Heavy and light chain replacements in an antibody Fv against a Mor domain protein

The target was the Mor transcription activator domain-containing protein from Idiomarina, a member of a family of DNA-binding transcription activators. The binder was an antibody Fv, one heavy and one light variable domain. Structures and outcomes alike were computed from models, and no binding has been tested at the bench. Residues are numbered sequentially along each chain shown, not by an antibody scheme.

Target sequence: MAIVTNSVWERELIAIVGEAGLLKLEDAWGGTYIHIHVTPQPELVEVIGQGAAQALTDEYGSFDIYIPTKLKRMKRNIAIRRDGKNTGVTLEALAAKYRLSTRRIKDILRETYDYNT

Starting design, heavy and light: VH: QVQLVQSGAEVKKPGSSVKVSCKASGGNFRRAVFSWVRQAPGQGLEWMGGILPKYGTANYAQKFQGRVTITADESTSTAYMELSSLRSEDTAVYYCARDSVAYPSSDDDPGHGLGIWGQGTTVTVSS VL: QSALTQPASVSASPGQSITISCTGTSSDDLEDQIVSWYQQHPGKAPKLLIFDVSFRASGVSHRFSGSKSGNTASLTISGLQAEDEADYYCSSSSFRRKAVFGTGTKVTVL

Here is the predicted structure of the unmutated complex.
């Protein structure tokens, strides 16, 4: 999956761990800070693999870093728009499925592009 | 392990200057944000200023503007704080500290919290 | 530069919970600022407990939690223990890492 983003932080993370690595970080810790130790930790290696864990550790060892949620949110919004094209789907059904307000679903359906797809 | 090791204690006369060093071992020095914080005997913590070595720009508390100079040397992974025109009220422990969060992109960003501290440098100013 | 306002002292018995307040001034309103909390035992450097309002630093007990509402930040220590007896400072940060510390709170464990 090719992801184009204007976020400097997301581009930096992608350059270090790859798009797949960033998605795995977001699945595990999206919306929080994680501490990067001075050596690769087993939990990090399990999530993103040895190579990506080493690269992240080399750059950010001893720091806390923020794990974004933008990729997960954009994937969710793409799915909402796809489902919203189905005949008979209501705002209420989408809101229940994705656990969002009907107002938020309506806003997402009105947006033309979150990413260049 | 990441450590901040400061230079040793100093005794100074009023009107002189002191320069305290803070050597960082471990971590990516260029991405760090360093602050200098002092504590007079029996008193609280007082932020003096900070620096992001990547840009080389320092920001200072208004109280110290004009008397304090904060610098960083990437080649030695060392930050410095120099305080001039010393007074007896400047007697304190001087700490260097590094922000927990790596610097992401902008010199305008706030600090998030000082997660690594040096051991402190006692500066005594007496006549 | 004005210090953030904290109570001078707080005391409680082991096992109780305490909350330390940190209130901004007119020049240092906390609503839009990053807040952090520090513990300092006598003769030692401060130790970061909470950064970015509510996130615990690595290795810090879940007994410590932080929050902010309007111009007031709060540190809560649950299950108070003898080693929690120390001085506690809040700090706020804004534009270009400019920072201000609170006046400090001495916690006594009875």
């Amino acid at each position: 999956m090719a992801i184009v983003t204007n976020s400097v932080w997301e581009r930096e993370l992608i350059a270090i761990v790859g798009e797949a690595g960033l998605l795995k970080l977001e699945d595990a810790w999206g919306g929080t800070y994680i501490h990067i130790h001075v050596t690769p930790q087993p939990e990090l290696v399990e999530v993103i693999g040895q190579g990506a864990a080493q690269a992240l550790t080399d750059e950010y060892g001893s720091f806390d870093i923020y794990i974004p949620t933008k990729l997960k949110r954009m994937k969710r919004n793409i799915a909402i728009r796809r489902d919203g094209k189905n005949t008979g789907v209501t705002l209420e059904a989408l809101a229940a499925k994705y656990r969002l307000s009907t107002r938020r679903i309506k806003d997402i359906l009105r947006e033309t592009y979150d990413y260049n797809t | 392990q990441v450590q901040l090791v400061q230079s040793g204690a100093e005794v100074k006369k009023p009107g002189s200057s002191v320069k305290v060093s803070c050597k960082a071992s471990g971590g990516n020095f260029r991405r760090a944000v360093f602050s200098w914080v002092r504590q007079a005997p029996g008193q609280g913590l007082e932020w003096m200023g900070g620096i992001l070595p990547k840009y080389g720009t320092a920001n200072y508390a208004q109280k110290f503007q004009g008397r304090v100079t904060i610098t960083a040397d990437e080649s030695t992974s060392t930050a410095y704080m120099e305080l001039s025109s010393l007074r007896s009220e400047d007697t304190a422990v001087y700490y260097c500290a590094r922000d927990s969060v790596a610097y992401p992109s902008s010199d305008d960003d706030p600090g998030h919290g000082l997660g690594i501290w040096g051991q402190g440098t006692t500066v005594t100013v007496s006549s | 530069q004005s210090a953030l306002t904290q109570p001078a002292s707080v005391s409680a018995s082991p096992g109780q919970s305490i909350t330390i307040s940190c209130t901004g001034t007119s020049s240092d309103d906390l609503e839009d600022q990053i807040v952090s909390w520090y513990q300092q035992h006598p003769g030692k450097a401060p130790k970061l407990l909470i950064f970015d309002v509510s996130f615990r630093a690595s290795g810090v007990s879940h007994r410590f939690s932080g929050s902010k509402s309007g111009n007031t930040a709060s540190l809560t220590i649950s299950g108070l223990q003898a080693e929690d007896e120390a001085d506690y400072y809040c700090s706020s940060s804004s534009f270009r890492r400019k920072a201000v510390f609170g006046t400090g709170t001495k916690v006594t464990v009875l």

In the starting model the heavy chain covered most of the site. In its first loop, N28 hydrogen-bonded to target E59, through both the side chain and the backbone of that residue. R31 formed salt bridges with target E12 and E59 and also lay against E59 and Y60, with a hydrogen bond to Y60. A32 touched F63. In the third heavy loop, R98 hydrogen-bonded to the side chain and backbone of target S62 and rested on F63, while S100 paired backbone to backbone with D64. V101 sat on target Y33, A102 on Y60 and F63, and S105 on V8. Heavy V2, a framework residue, met S62. The light chain held the neighboring target strand: F51 lay on Y33 and D64, D52 contacted and hydrogen-bonded to Y33, F55 covered T32 and Y33, and S58 met H35. The site therefore mixed acidic residues (E12, D58, E59, D64) with aromatic ones (W9, Y33, Y60, F63). This design was the first template.

The first mutant carried the light chain replacement F51P. F51 sits in the framework beside the second light loop, and its ring lay on target Y33 and D64. The replacement is predicted to strongly destabilize the complex, and the template was kept. With proline there, the model gave no trustworthy placement of the binder. A likely reason is that proline is smaller and not aromatic, so it could not replace the broad surface that phenylalanine laid on Y33.

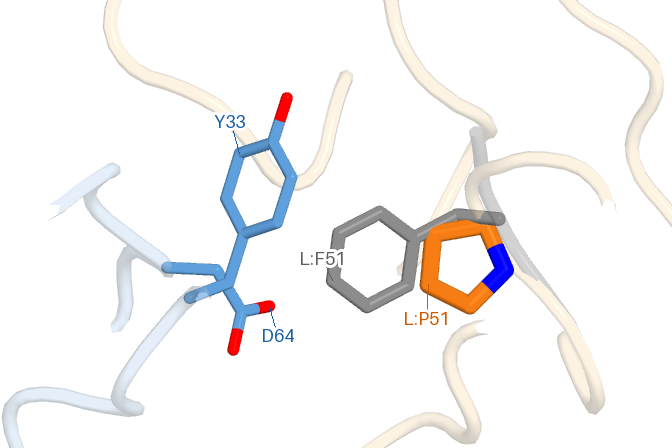
Light F51P laid onto the earlier design's pose, with the old side chain gray, the new one orange and target Y33 and D64 blue. These views use one predicted model apiece and draw its polar contacts as dashes; the text goes by what most predictions agree on, which may be fewer bonds.

Next came the heavy chain replacement R98I, in the third loop. R98 had hydrogen-bonded to the side chain and backbone of target S62 while resting on F63. The mutant is predicted to destabilize the complex, so R98 was retained. I98 still lay on F63, but both hydrogen bonds to S62 were gone. Elsewhere, heavy P104 picked up target W9 and A32 lost F63. Isoleucine can supply apolar contact but has no polar group to offer S62, which probably accounts for the loss.

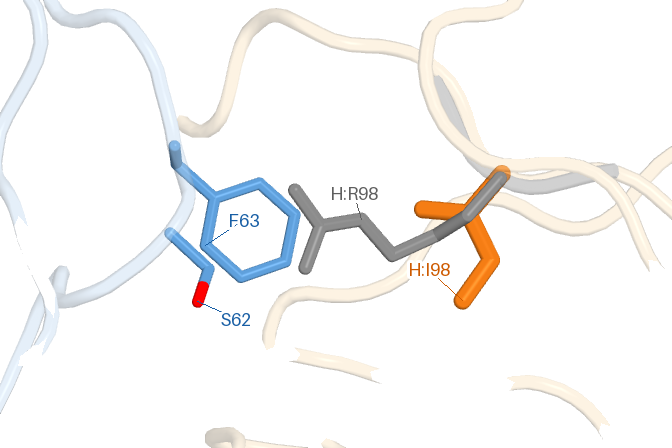
Heavy R98I beside target S62 and F63.

The third mutant changed a glycine in the first heavy loop, G27N. G27 had only grazed target G61 and S62. The replacement is predicted to leave the stability of the complex about where it was, and the template stood. The side chain of N27 did reach a new partner, hydrogen-bonding to the backbone of target D58. At the same time, neighboring heavy R31 lost its salt bridge with E59 and its contact with Y60. The gain and the losses may have offset each other.

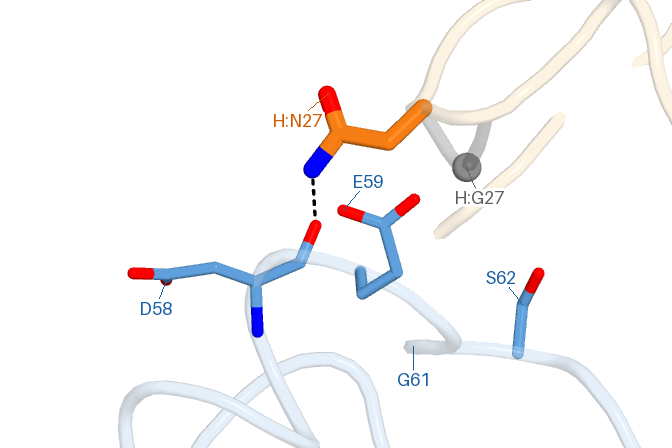
Heavy G27N beside target D58, E59, G61 and S62.

R31 itself was then replaced, as R31H. In the template this arginine made salt bridges with target E12 and E59, lay on E59 and Y60, and hydrogen-bonded to Y60. The mutant is predicted to stabilize the complex, and H31 became part of the template. Histidine kept a hydrogen bond to E59 and contact with E59 and Y60, and it added F63; the salt bridges were no longer present. Heavy P104 now met W9, and heavy H112 hydrogen-bonded to Y33. It may be that a smaller, ring-shaped side chain suited this partly aromatic patch better than a long charged one, though the changes elsewhere could have contributed.

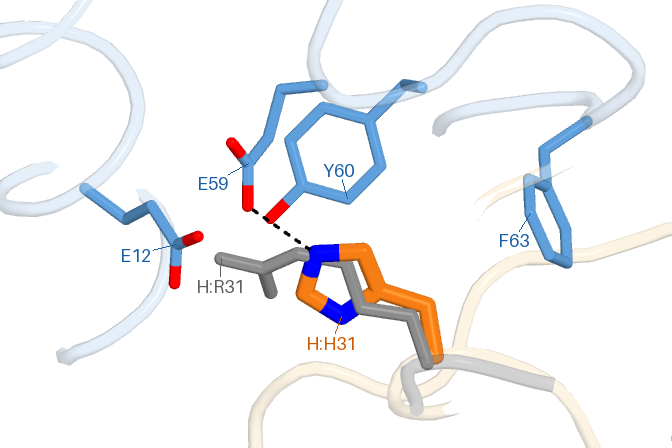
Heavy R31H beside target E12, E59, Y60 and F63.

Three heavy chain replacements were made together in the following mutant: N28E, D99Y and S100R. N28 had hydrogen-bonded to target E59, D99 had only brushed F63, and S100 had held its backbone pairing with D64. Together they are predicted to strongly destabilize the complex, and the template did not change. No dependable arrangement of the binder on the target emerged, so no new contacts can be read. Glutamate at 28 would have brought a negative charge near the negative E59, which is one plausible source of trouble, but the three replacements were not separated and none can be singled out.

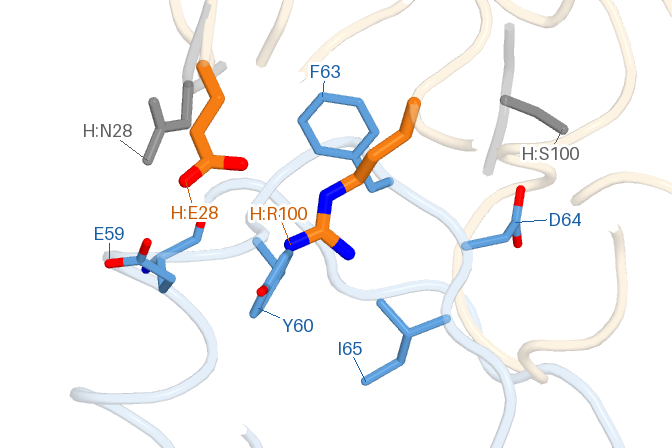
Heavy N28E and S100R laid onto the earlier design's pose, with target E59, Y60, F63, D64 and I65.

On the light chain, F55W exchanged one aromatic residue for a larger one. F55, in the second light loop, covered target T32 and Y33. Stability is predicted to be essentially unchanged, so phenylalanine stayed. W55 touched the same two target residues. Both side chains are large, flat and apolar, and this spot appears to accept either.

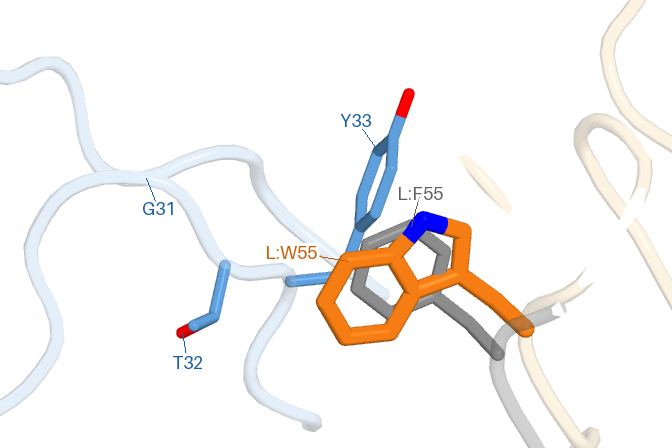
Light F55W beside target G31, T32 and Y33.

The same light loop supplied the next replacement, D52E, which kept the negative charge but lengthened the side chain. D52 had hydrogen-bonded to target Y33 as well as lying against it. This mutant is predicted to destabilize the complex, and the template kept its aspartate. E52 still touched Y33 but no longer hydrogen-bonded to it, and the hydrogen bond from heavy H112 to Y33 vanished too. Since the charge was the same, the extra length is the likelier cause.

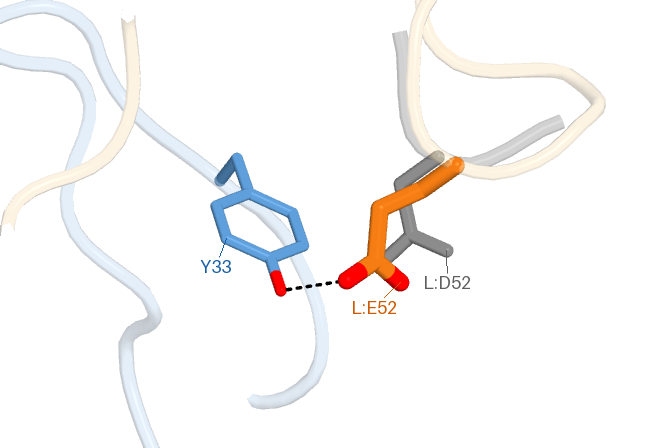
Light D52E beside target Y33.

In the first heavy loop, A32F put a large ring in place of a methyl group. A32 made only slight contact with target F63 in the template. The replacement is predicted to strongly destabilize the complex, and alanine was kept. The modeled binder could not be placed with any certainty. An aromatic partner for F63 might look attractive on paper, but the space beside A32 was probably too small for so bulky a side chain.

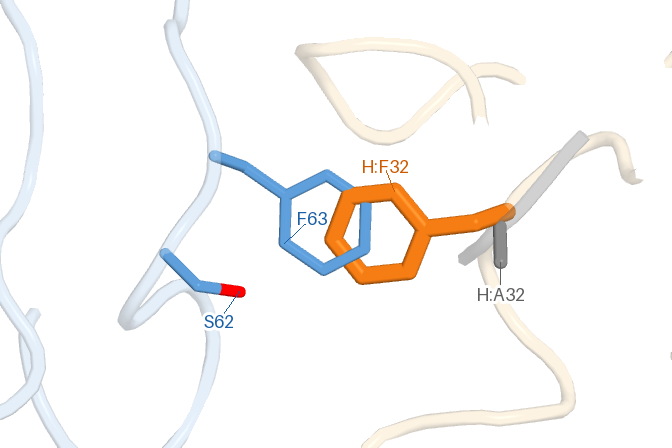
Heavy A32F laid onto the earlier design's pose, with target S62 and F63.

Position 31 was revisited with H31I. The template's histidine hydrogen-bonded to target E59 and lay on E59, Y60 and F63. The mutant is predicted neither to stabilize nor to destabilize the complex appreciably, and H31 remained. I31 kept only Y60. Heavy S105 gained a hydrogen bond to E12, while the backbone pairing of heavy A102 with D64 and the hydrogen bond from heavy H112 to Y33 were lost. Isoleucine is uncharged and apolar, so its near parity with histidine suggests that a full positive charge was not essential here.

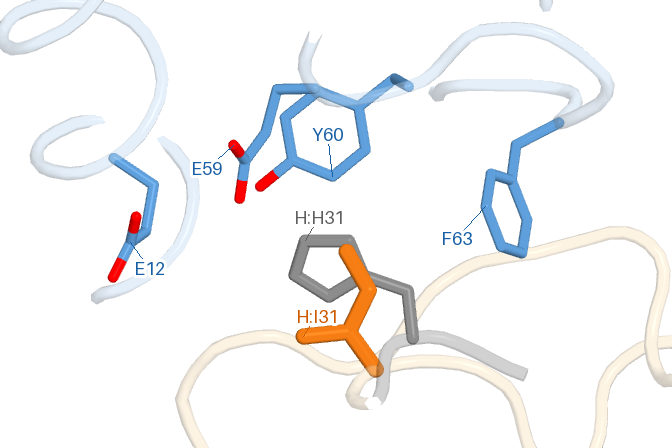
Heavy H31I beside target E12, E59, Y60 and F63.

Two replacements in the third heavy loop were then combined, A102P and P104Y. A102 had lain on target Y60 and F63 and paired through its backbone with D64; P104 had met W9. The pair is predicted to stabilize the complex, and both were carried into the template. P102 kept Y60 and F63 and added I65, though the backbone pairing at this position was gone. Y104 stayed on W9, and its side chain hydrogen-bonded to the backbone of target Y66. Heavy S100 also came to rest on D64. The extra apolar surface against I65 and the larger side chain facing W9 may both have helped, but their shares cannot be divided.

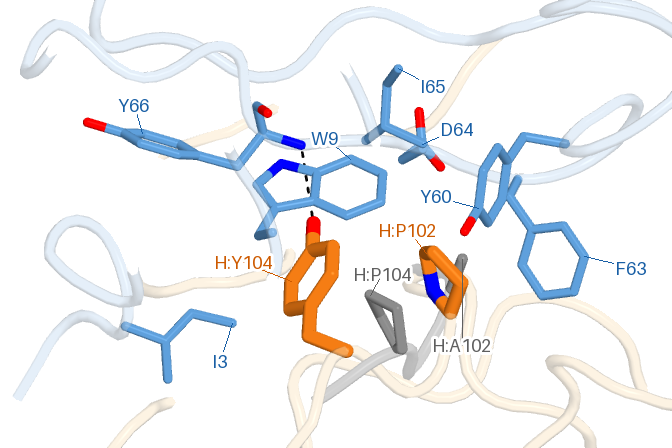
Heavy A102P and P104Y beside target I3, W9, Y60, F63, D64, I65 and Y66.

The new tyrosine was tested in turn by Y104I. In the template, Y104 lay on target W9 and hydrogen-bonded to the backbone of Y66. Here the prediction is a near tie, and Y104 was left in place. I104 gave up the hydrogen bond but touched V8, W9 and Y60, and heavy D108 gained hydrogen bonds to S7 and to the backbone of W9, along with contact on W9. Added apolar contact probably made up for the lost polar one.

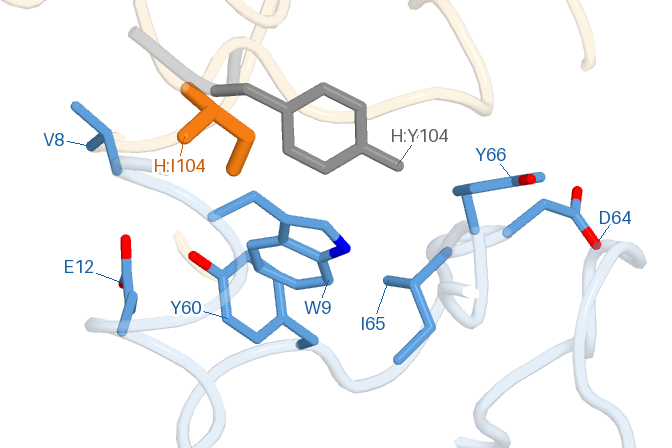
Heavy Y104I beside target V8, W9, E12, Y60, D64, I65 and Y66.

The next mutant replaced a valine in the middle of the interface, heavy V101M. V101 sat against target Y33. The replacement is predicted to strongly destabilize the complex, so valine was retained. No reliable pose was recovered with methionine. Both residues are apolar, which points to size or shape as the problem: methionine is longer and more flexible, and may not have fitted where the compact valine did.

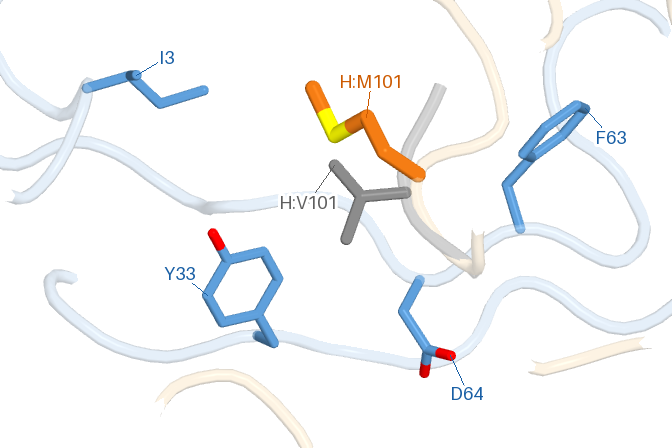
Heavy V101M laid onto the earlier design's pose, with target I3, Y33, F63 and D64.

One replacement from each chain followed, heavy S105N with light F55L. S105 had touched target V8, and F55 had covered T32 and Y33. The double mutant is predicted to strongly destabilize the complex, and neither change was adopted. The model did not settle on a binding arrangement. Leucine lacks the aromatic ring that both phenylalanine and tryptophan offered at light 55, which may matter, but S105N was changed at the same time and the effect cannot be assigned.

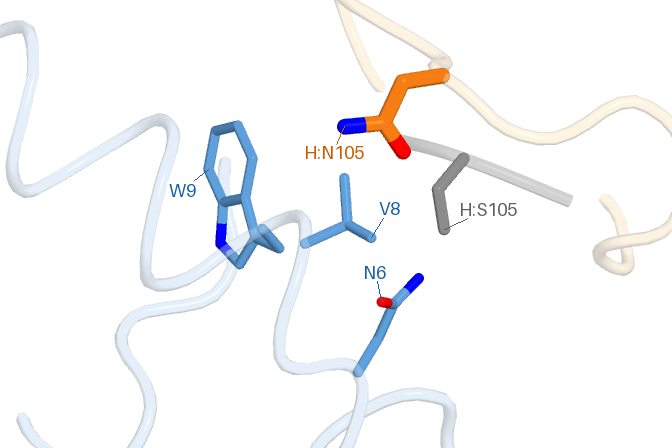
Heavy S105N laid onto the earlier design's pose, with target N6, V8 and W9.

Heavy S105 was next replaced on its own, as S105I. The serine's contact in the template was with target V8. The change is predicted to have little effect on stability, and serine stayed. I105 lay on W9 instead of V8, and heavy Q1 newly touched V38. An apolar side chain was evidently tolerated in the model, but exchanging one contact for another brought no clear benefit.

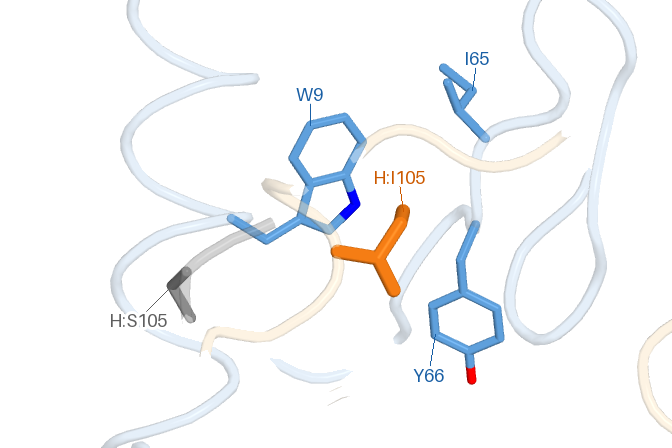
Heavy S105I in its own pose with the old binder laid onto it, beside target W9, I65 and Y66.

Another combined mutant brought back heavy Y104I and joined it to heavy G111I and light D29V. Y104 lay on target W9 and hydrogen-bonded to the backbone of Y66, whereas G111 and D29 had no lasting contact with the target. The trio is predicted to stabilize the complex, and all three entered the template. I104 touched V8 and W9; I111 and V29 still made no lasting contact. Y104I alone had been about neutral, so the gain seems to depend on one or both of its companions or on the combination. The contacts do not explain how.

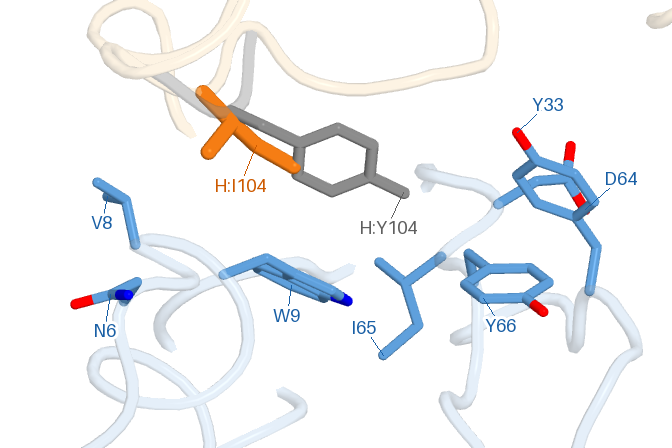
Heavy Y104I beside target N6, V8, W9, Y33, D64, I65 and Y66.

Two neighbors in the first heavy loop were then changed together, R30N and H31N. R30 had barely reached target E59, while H31 hydrogen-bonded to E59 and lay on E59, Y60 and F63. The pair is predicted to destabilize the complex, and the template kept both original residues. N30 had no steady contact. N31 hydrogen-bonded to the side chain and backbone of E59 and still met F63, but it no longer lay on E59 or Y60. Asparagine is smaller and more polar than histidine, so lost surface contact is a reasonable suspect, although R30N may have contributed.

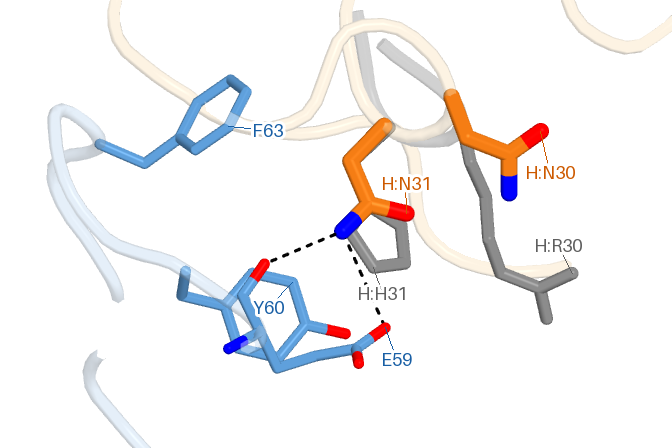
Heavy R30N and H31N beside target E59, Y60 and F63.

The last mutant paired R98F with D99E in the third heavy loop. R98 hydrogen-bonded to the side chain and backbone of target S62 and lay on F63; D99 only brushed F63. Together they are predicted to strongly destabilize the complex, and the template stood. The whole binder shifted on the target. Neither F98 nor E99 kept a steady contact, and heavy N28 and H31 lost contacts with E59. Phenylalanine cannot hydrogen-bond through its side chain as arginine did to S62, a likely part of the failure, but the share owed to D99E is unknown.

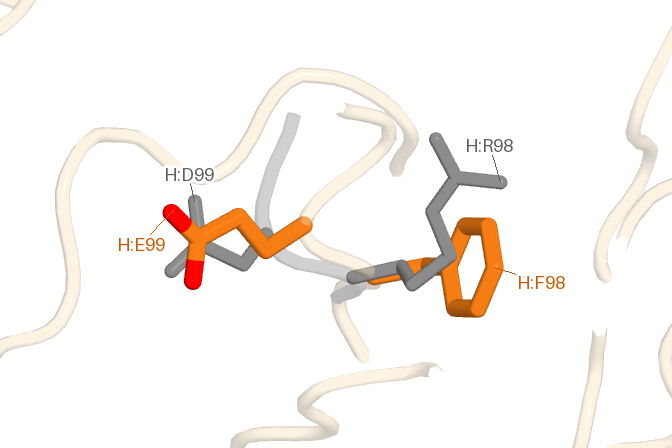
Heavy R98F and D99E in their own pose with the old binder laid onto it; no target residue is close enough to be drawn.

The best design overall was therefore the template reached with Y104I, G111I and D29V. It differed from the start by heavy R31H, A102P, P104I and G111I and by light D29V, and is predicted to be far more stable in complex with the target than the starting design.

Final design, heavy and light: VH: QVQLVQSGAEVKKPGSSVKVSCKASGGNFRHAVFSWVRQAPGQGLEWMGGILPKYGTANYAQKFQGRVTITADESTSTAYMELSSLRSEDTAVYYCARDSVPYISSDDDPIHGLGIWGQGTTVTVSS VL: QSALTQPASVSASPGQSITISCTGTSSDVLEDQIVSWYQQHPGKAPKLLIFDVSFRASGVSHRFSGSKSGNTASLTISGLQAEDEADYYCSSSSFRRKAVFGTGTKVTVL

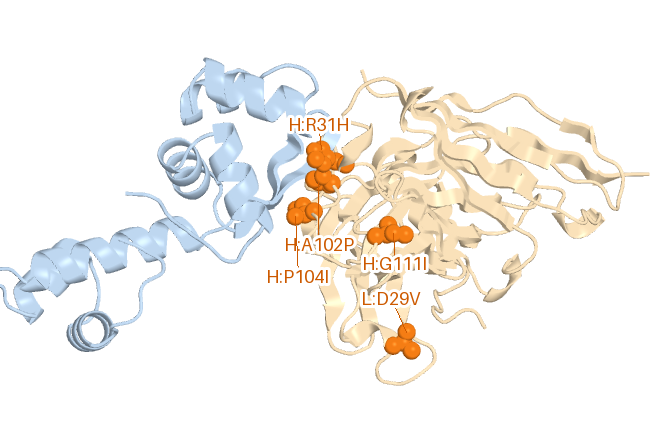
The whole final complex, with the target pale blue, the binder pale orange, and the side chains that differ from the start shown as orange spheres.

Taken together, the predictions favored a binder that met this target's aromatic and apolar residues with well-fitted side chains and kept a few specific polar contacts. Heavy 98 favored arginine, which joined S62 by hydrogen bonds and also covered F63; isoleucine kept only the second role and fared worse. Light 52 favored aspartate for Y33, and the longer glutamate was a poor substitute. Light 51 favored phenylalanine over proline. Light 55 accepted phenylalanine or tryptophan against T32 and Y33, with leucine unresolved because it was tried only alongside another change.

Close to the target, small residues were best left small at heavy 32 and compact at heavy 101, where phenylalanine and methionine respectively were strongly disfavored. Heavy 31, facing E59, Y60 and F63, favored histidine over arginine, with isoleucine about equal to histidine; asparagine looked worse, but only together with R30N. Proline at heavy 102 and a sizable side chain at heavy 104, either tyrosine or isoleucine, went with better predictions, though the proline was never tested alone. Heavy 105 tolerated serine or isoleucine. Extra negative charge near E59 and D64 is a sensible thing to avoid on general grounds, but the one mutant that placed glutamate at heavy 28 carried two other changes, so that caution remains an inference.